Fitting an antibody Fv to ribosomal protein bS6

How does an antibody grip a surface where acids and bases lie among greasy side chains? Covering hydrocarbon is generally rewarding, but taking water from a nearby charge has a price. That is the problem at this site on small ribosomal subunit protein bS6 from Candidatus Collierbacteria. Nothing here is measured: structures and binding effects alike are computed.

The target: METQYELIALFPTKMNDIMAEKTLADLSKASKFKVVEVDKWGIKQLAYPIKKETKAYYLRLVIEGGDTKTLANSLKLDESLLRHLLVKSDAKVPAKKAVKVGKETK

The starting Fv: VH: DVKLVESGGGLVKLGGSLKLSCAASGFTLSDYDMSWVRQTPEKRLELVATIFDVLNKTYHPDTMKGRFTISRDNAKNTLYLQMSSLKSEDTALYYCARAAPGGGPYYDYWGQGTTLTVSS VL: DVVMTQTPLSLPVSLGDPASISCRSSQSLLDYKGNTNLHWYLQKPGQSPKLLIYKASNRASGVPDKFSGSGSGTDFTLKISRVEAEDQGVYFCSQGINFPFTFGGGTKLEIK

Computed backbone of the complex, before any changes:
Amino acid sequence: METQYELIALFPTKMNDIMAEKTLADLSKASKFKVVEVDKWGIKQLAYPIKKETKAYYLRLVIEGGDTKTLANSLKLDESLLRHLLVKSDAKVPAKKAVKVGKETK
Amino acid sequence: DVKLVESGGGLVKLGGSLKLSCAASGFTLSDYDMSWVRQTPEKRLELVATIFDVLNKTYHPDTMKGRFTISRDNAKNTLYLQMSSLKSEDTALYYCARAAPGGGPYYDYWGQGTTLTVSS
Amino acid sequence: DVVMTQTPLSLPVSLGDPASISCRSSQSLLDYKGNTNLHWYLQKPGQSPKLLIYKASNRASGVPDKFSGSGSGTDFTLKISRVEAEDQGVYFCSQGINFPFTFGGGTKLEIK
């Protein structure tokens, strides 16, 4: 069983949501992660401005395996993100439609 | 050698359905973002559908949504476009195209295309 | 959608003359990584499109150096230093910055 992480990323509202999803997924794959789930949280008001933005497009990924140090460095260097948060997950989220009966009980 | 070969085109009545195939060789299809791009009789190029390699996420322009479905069979190294509710404006030459890796997509390989004609 | 506008629509040229094709986008094609997501394709008569220039100025493999791309932001140019018969066809620009990815209307280059 692979360790799962939650990756929350904030993008400028001008960025196309499909391209934001592709960017985050590509960075995760390049760091050897399997993407388990993608949640589009949408545009939300920020409690304080980030890079002169008062709103951001929120995207959440559940990812597993992978090299967290490589991903963290890639996220820090990617100028398309306003902010990111990568945390270890306590609850398992099974891979959508990739999990066969008997392999992932949760 | 990278090669893409489309097939399955033909003459179809309004409202009909057709499934196009694109056989890929010389590379592993699932390692690349793949698209269907059509060329109208006026020679305009239009994106029809894209499948991203991560999670097999698929995207369609709003005008195609609900009528066309891109998919792939990695075991057969083949890309598909299922089309339904066909309209006269869907008459076109349909290309399978491979996106180069990294950044915004540009298509480094195209097939020869397969023609769909939608008759009234 | 990002609108891509090409001029001219038709470009008759004398053999051996230079040619210049313009492409304008309705928004900047510069991404946050510093890449300019503007690409050029050539579709020769009876053939499928082939990649000519990617990321505004990079020639695709096997493309002769008589082809050059330039521009930034929203205004882009493809130049051909000496037009030959094999350069005839329709030239398309495209953008890869936002979905759906879109193409210019094409410029038909013909030897007069």

Numbering runs sequentially along each chain. Binder residues are marked heavy or light, and each mutant is built on and compared with the reference, the best design so far.

Heavy Asp53 forms a salt bridge with target Lys29 but lies near target Asp26. What does Asp53→Tyr do? Predicted affinity rises, and this becomes the reference. The tyrosine only grazes Lys29, so relief from acid-acid repulsion may outweigh the lost bridge.

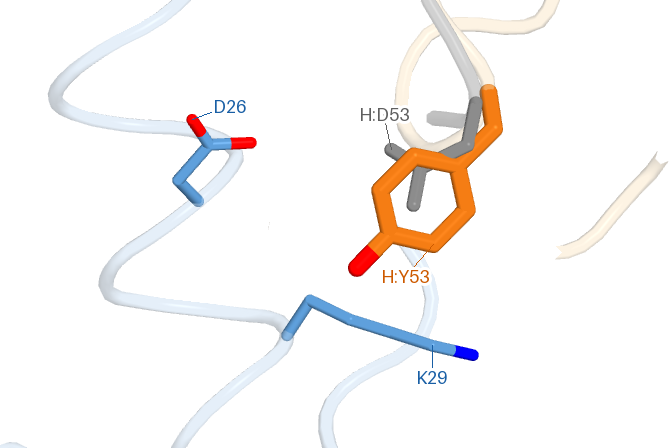
Heavy Asp53→Tyr, old side chain gray and new orange, with target Asp26 and Lys29 in blue. Here and below, any dashes link polar atoms that lie close in one sampled model; the discussion ignores those that don't recur across predictions.

Heavy Gly102 brushes target Asp26, and light Ile97 brushes target Met19. What about Gly102→Asp with Ile97→Val? The pair is expected to hurt. Both contacts stay marginal; an acid near Asp26 may be unwelcome, but neither substitution is isolated.

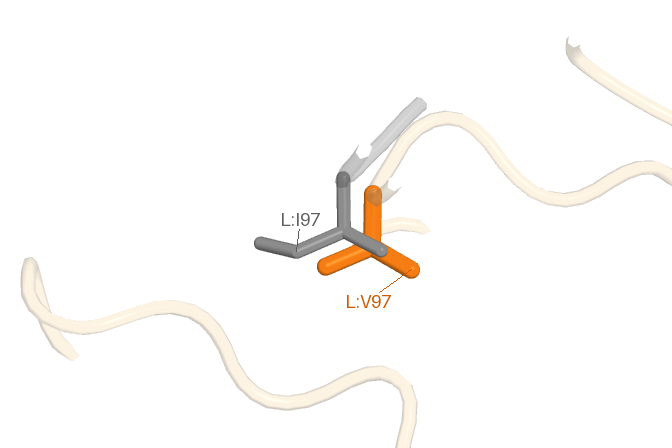
Light Ile97→Val, with no target residue near enough to draw.

Heavy Leu55 rests on target Glu21 and Ala25. What follows from Leu55→Pro, with light Ile97→Leu beside target Met19? The mutant is predicted to bind far more weakly. No reliable pose emerges, so loop distortion by proline is only a guess.

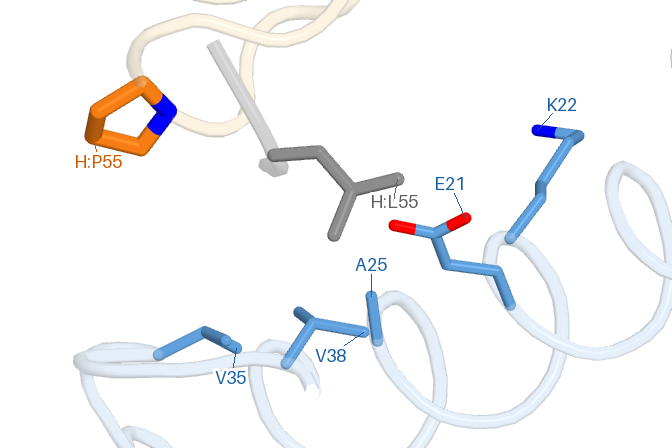
Heavy Leu55→Pro, overlaid on the earlier pose, near target Glu21 and Ala25.

Heavy Tyr59 touches target Ile18 and hydrogen-bonds to target Glu21. How does Tyr59→Phe fare alongside heavy Gly102→Lys, near target Asp26? Predicted affinity falls. Phenylalanine keeps Ile18 but loses the hydrogen bond, and lysine finds no lasting partner; either could be responsible.

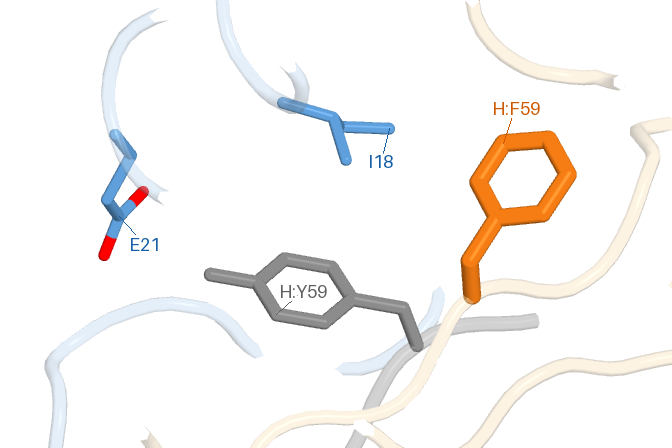
Heavy Tyr59→Phe with target Ile18 and Glu21.

Heavy Tyr53 just reaches target Lys29. What would Tyr53→Glu bring? Weaker predicted binding. Glutamate restores the salt bridge but also puts negative charge back beside target Asp26, which supports the repulsion idea.

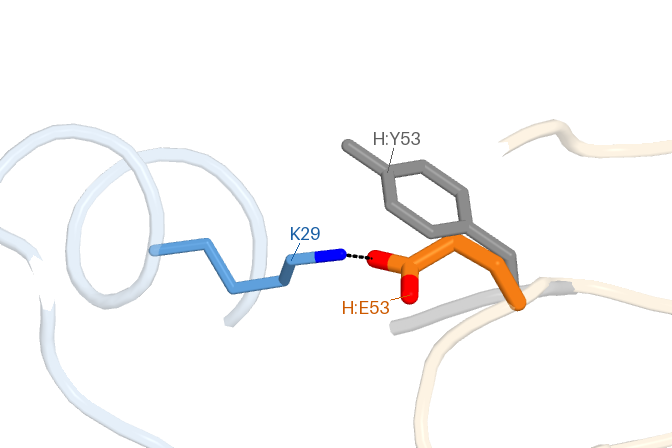
Heavy Tyr53→Glu with target Lys29, the old binder overlaid on the new pose.

Light Lys33 lies against target Asp78. What happens with Lys33→Tyr? Predicted affinity falls steeply. There is no trustworthy pose to inspect, though a positive charge plausibly matters beside that acid.

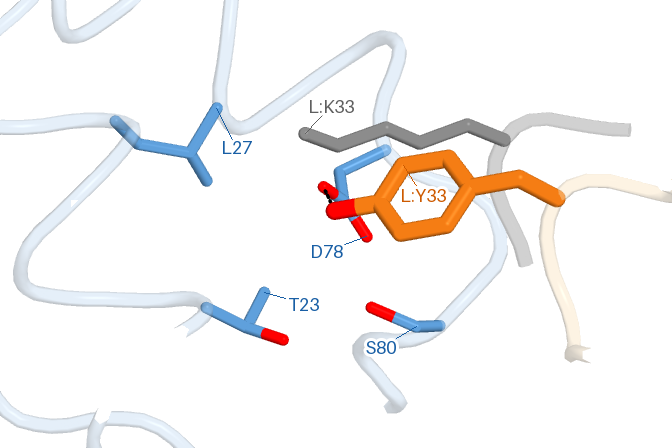
Light Lys33→Tyr near target Asp78 and Ser80.

Heavy Gly102 skims target Asp26, while the backbone of heavy Gly103 hydrogen-bonds to target Lys22. What of Gly102→Leu with Gly103→Phe? This mutant is predicted to bind more tightly and becomes the reference. The pose shifts: leucine covers target Asp26, Lys29 and Ala30, phenylalanine meets target Asp26, Leu27 and Ala30, and heavy Tyr53 gains a hydrogen bond to Asp26. Burying more of the helix probably explains the gain.

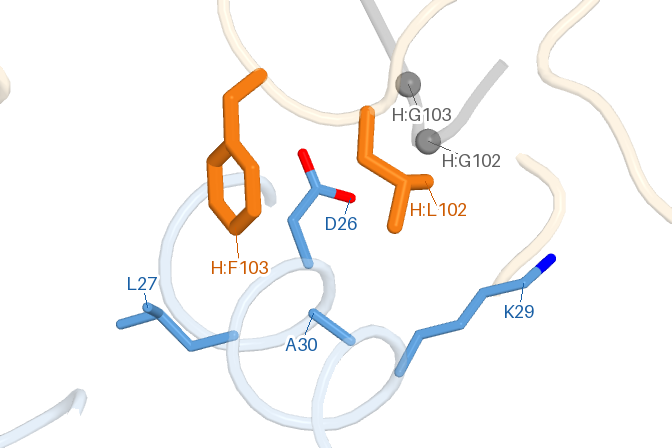
Heavy Gly102→Leu and Gly103→Phe with target Asp26, Leu27, Lys29 and Ala30, the old binder overlaid on the new pose.

With heavy Phe103 on target Asp26, Leu27 and Ala30, how does Phe103→Leu compare? It is expected to hurt badly. Leucine scarcely reaches Asp26 and misses the others, suggesting that the ring's size and shape matter beyond greasiness.

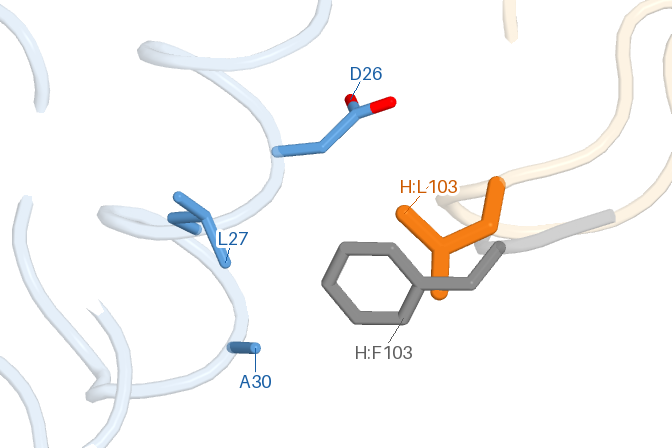
Heavy Phe103→Leu with target Asp26, Leu27 and Ala30.

Heavy Lys57 touches target Val38 and forms a salt bridge with target Glu21; light Lys33 now forms one with target Asp78. What do heavy Lys57→Gln and light Lys33→Arg do together? Predicted affinity rises, and both are kept. Glutamine hydrogen-bonds to Glu21 and arginine preserves the Asp78 bridge, but these contacts do not reveal which contributes.

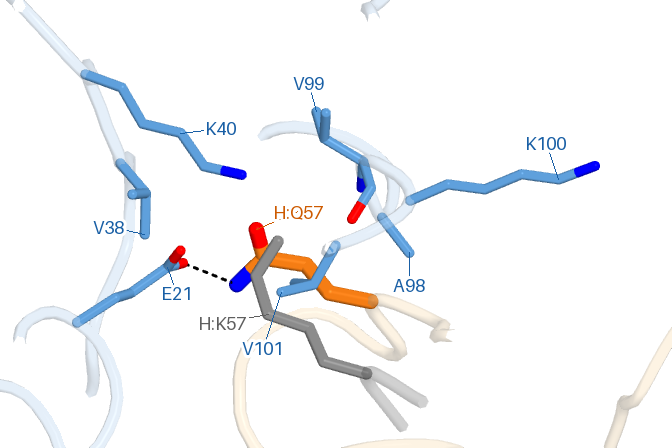
Heavy Lys57→Gln near target Glu21, Val38 and Lys40.

Heavy Leu55 now lies along the target strand from Val35 to Val38, while heavy Thr58 has no regular partner. And Leu55→Lys with Thr58→Glu? The mutant is predicted to bind more weakly. Lysine holds only target Val36, hydrogen-bonding to its backbone, and glutamate finds no partner. Lost strand packing may be the cost.

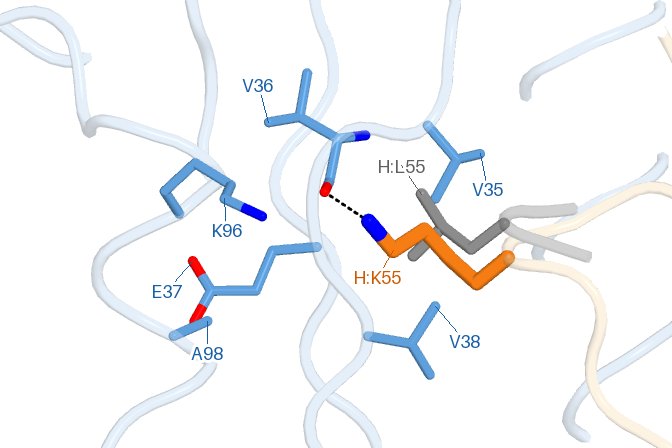
Heavy Leu55→Lys beside target Val35 to Val38.

Heavy Tyr53 now hydrogen-bonds to target Ala25 and Asp26 and leans on target Ala25 and Lys29. What does Tyr53→Arg offer? A large fall in predicted affinity. Arginine forms a salt bridge with Asp26, but the tyrosine's hydrogen bonds vanish and heavy Leu102 leaves target Lys29 and Ala30. Fit apparently counts for more than opposite charge.

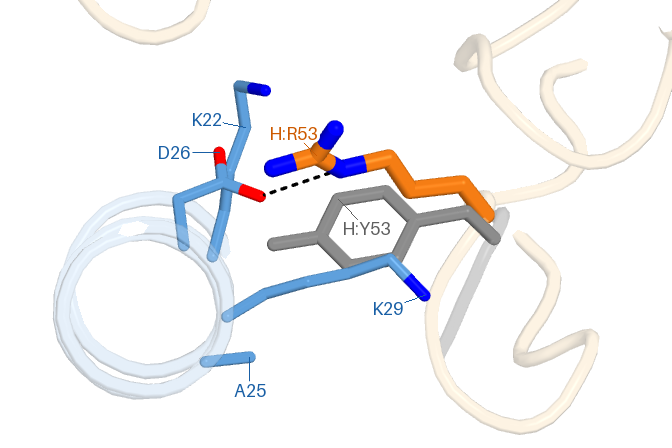
Heavy Tyr53→Arg with target Ala25, Asp26 and Lys29.

Heavy Gly104 makes no persistent target contact. What comes of Gly104→Glu? It is expected to help, and joins the reference. Glutamate has no steady partner either; elsewhere, the light Phe99 backbone gains a hydrogen bond to target Asn16, and heavy Phe103 loses target Ala30. The benefit may be indirect.

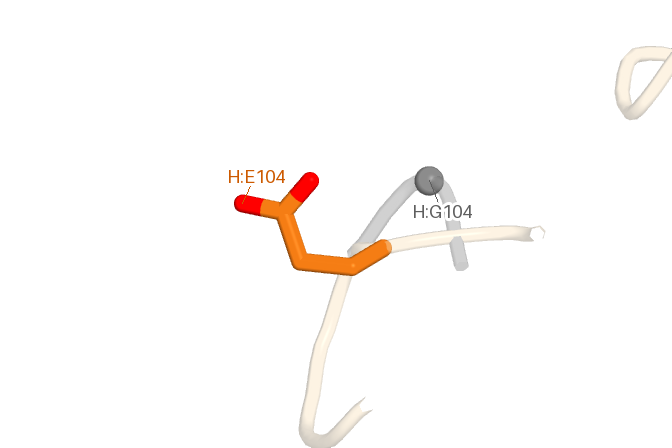
Heavy Gly104→Glu, with no target residue near enough to draw.

Heavy Leu55 covers target Val36 to Val38, and light Asn98 touches target Asn16. How do Leu55→His and Asn98→Asp fare? Predicted binding is much weaker. Histidine hydrogen-bonds to the Val36 backbone and aspartate to Asn16, yet strand packing shrinks to Val38 and light Tyr32 leaves target Pro12. The new bonds seemingly cannot repay those losses.

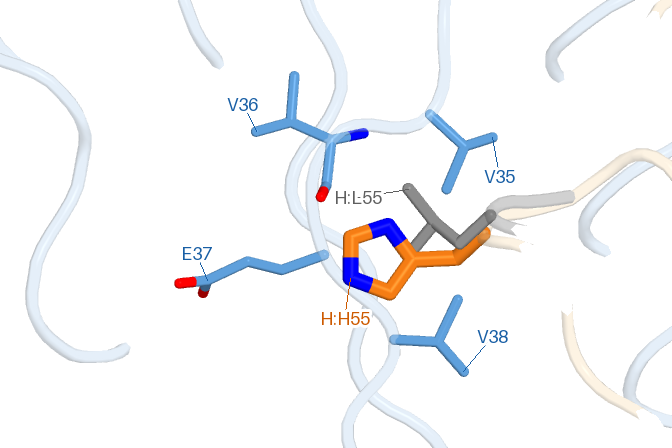
Heavy Leu55→His beside target Val35 to Val38.

Heavy Leu102 sits on target Asp26, Lys29 and Ala30. What about Leu102→Arg? Predicted affinity falls sharply. The pose shifts and arginine settles on nothing, so this patch seems to favor hydrocarbon despite its acid.

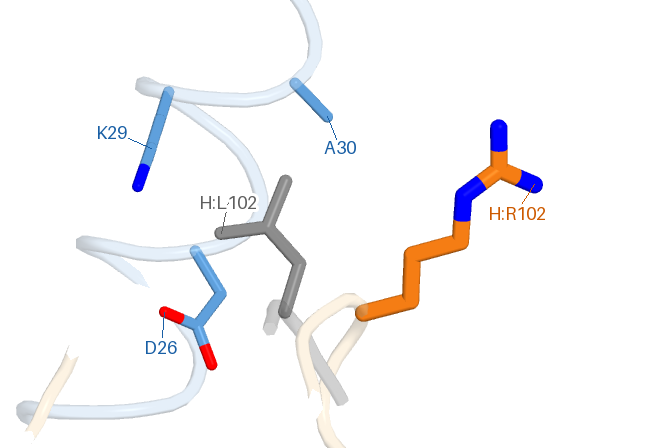
Heavy Leu102→Arg with target Asp26, Lys29 and Ala30.

Heavy Ala99 has no stable contact with the target. What does Ala99→Ile change? The mutant is predicted to bind more tightly and takes over as reference. Isoleucine merely grazes target Lys22, too little to explain the result.

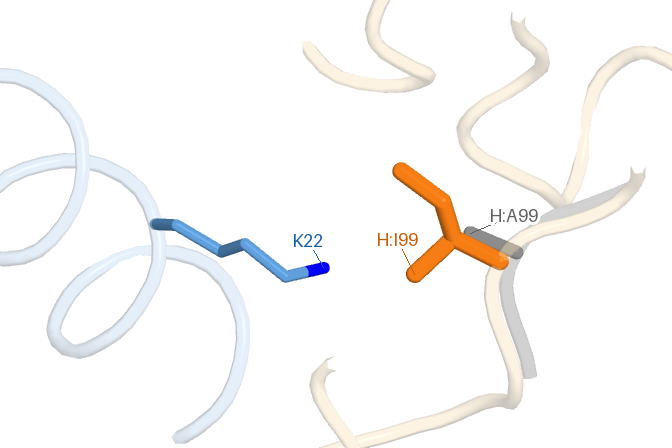
Heavy Ala99→Ile with target Lys22.

Heavy Val54 nestles against target Ala25 and Val35. And Val54→Thr? Predicted affinity is about the same, so valine stays. Threonine keeps both contacts, probably because its branched shape is similar.

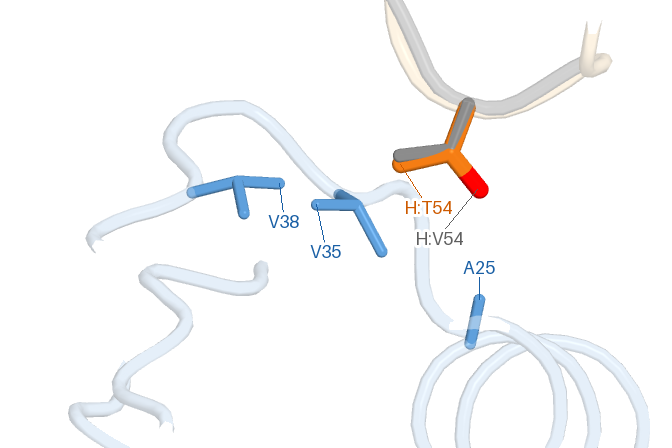
Heavy Val54→Thr with target Ala25, Val35 and Val38.

Heavy Tyr59 rests on target Ile18, and light Asn98 on target Asn16. What of Tyr59→His with Asn98→Ser? Predicted binding hardly moves, and the reference stands. Both contacts survive and serine adds a hydrogen bond to Asn16, suggesting some tolerance here.

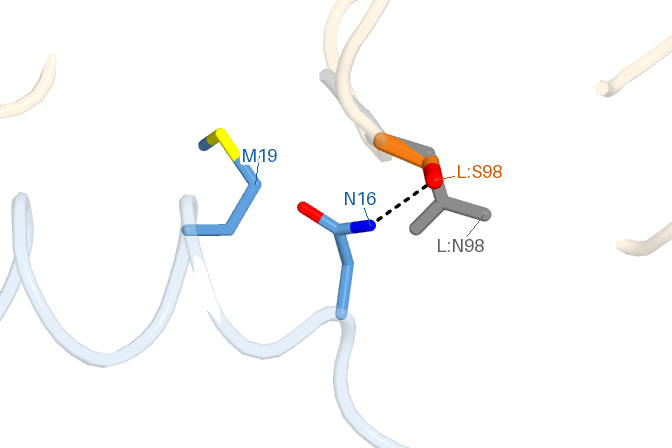
Light Asn98→Ser with target Asn16 and Met19.

Heavy Leu102 still covers target Asp26, Lys29 and Ala30. What happens on reverting it, Leu102→Gly? This is expected to hurt greatly. Glycine only skims target Lys22 and Asp26, and heavy Phe103 loses its backbone hydrogen bond to Asp26. Leucine probably both covers the helix and positions its neighbor.

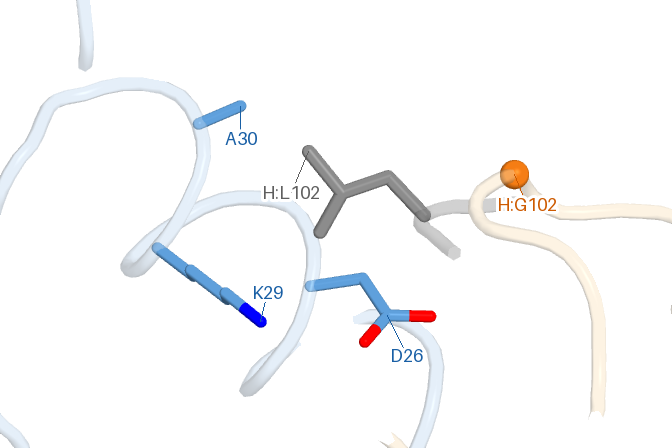
Heavy Leu102→Gly with target Asp26, Lys29 and Ala30.

The best design overall carries heavy Tyr53, Gln57, Ile99, Leu102, Phe103 and Glu104, plus light Arg33. Its interface is confidently modelled, and it is predicted to bind far more tightly than the start.

Its sequence: VH: DVKLVESGGGLVKLGGSLKLSCAASGFTLSDYDMSWVRQTPEKRLELVATIFYVLNQTYHPDTMKGRFTISRDNAKNTLYLQMSSLKSEDTALYYCARIAPLFEPYYDYWGQGTTLTVSS VL: DVVMTQTPLSLPVSLGDPASISCRSSQSLLDYRGNTNLHWYLQKPGQSPKLLIYKASNRASGVPDKFSGSGSGTDFTLKISRVEAEDQGVYFCSQGINFPFTFGGGTKLEIK

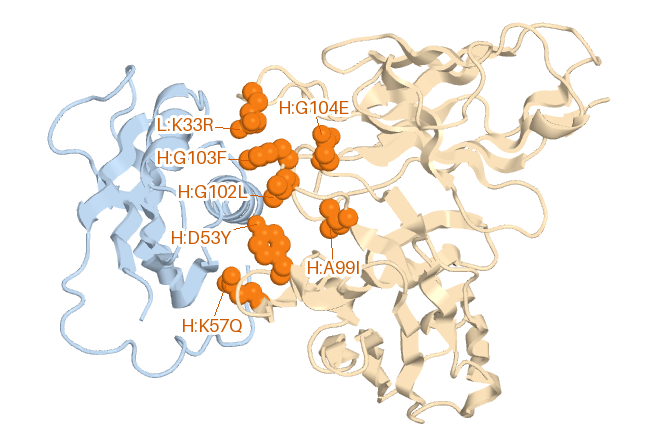
The final complex, target pale blue and binder pale orange, with changed side chains as orange spheres.

So what does this target want? The predictions favor large, uncharged side chains against its helix from Ala25 to Ala30: tyrosine at heavy 53 for packing and hydrogen bonds, leucine at heavy 102 and an aromatic ring at heavy 103. They favor a base at light 33, facing target Asp78, and apparently leucine at heavy 55 along the strand, though that position changes only in paired substitutions. Around these, heavy Asp33 pairs with target Lys22, while heavy Phe52 and Tyr59 and light Phe99 and Phe101 share target Ile18 and Met19 between them.

The predictions argue against charge at heavy 53 or 102, even where a salt bridge looks available, against shrinking heavy 102 or 103, and against trading broad packing for a single polar bond.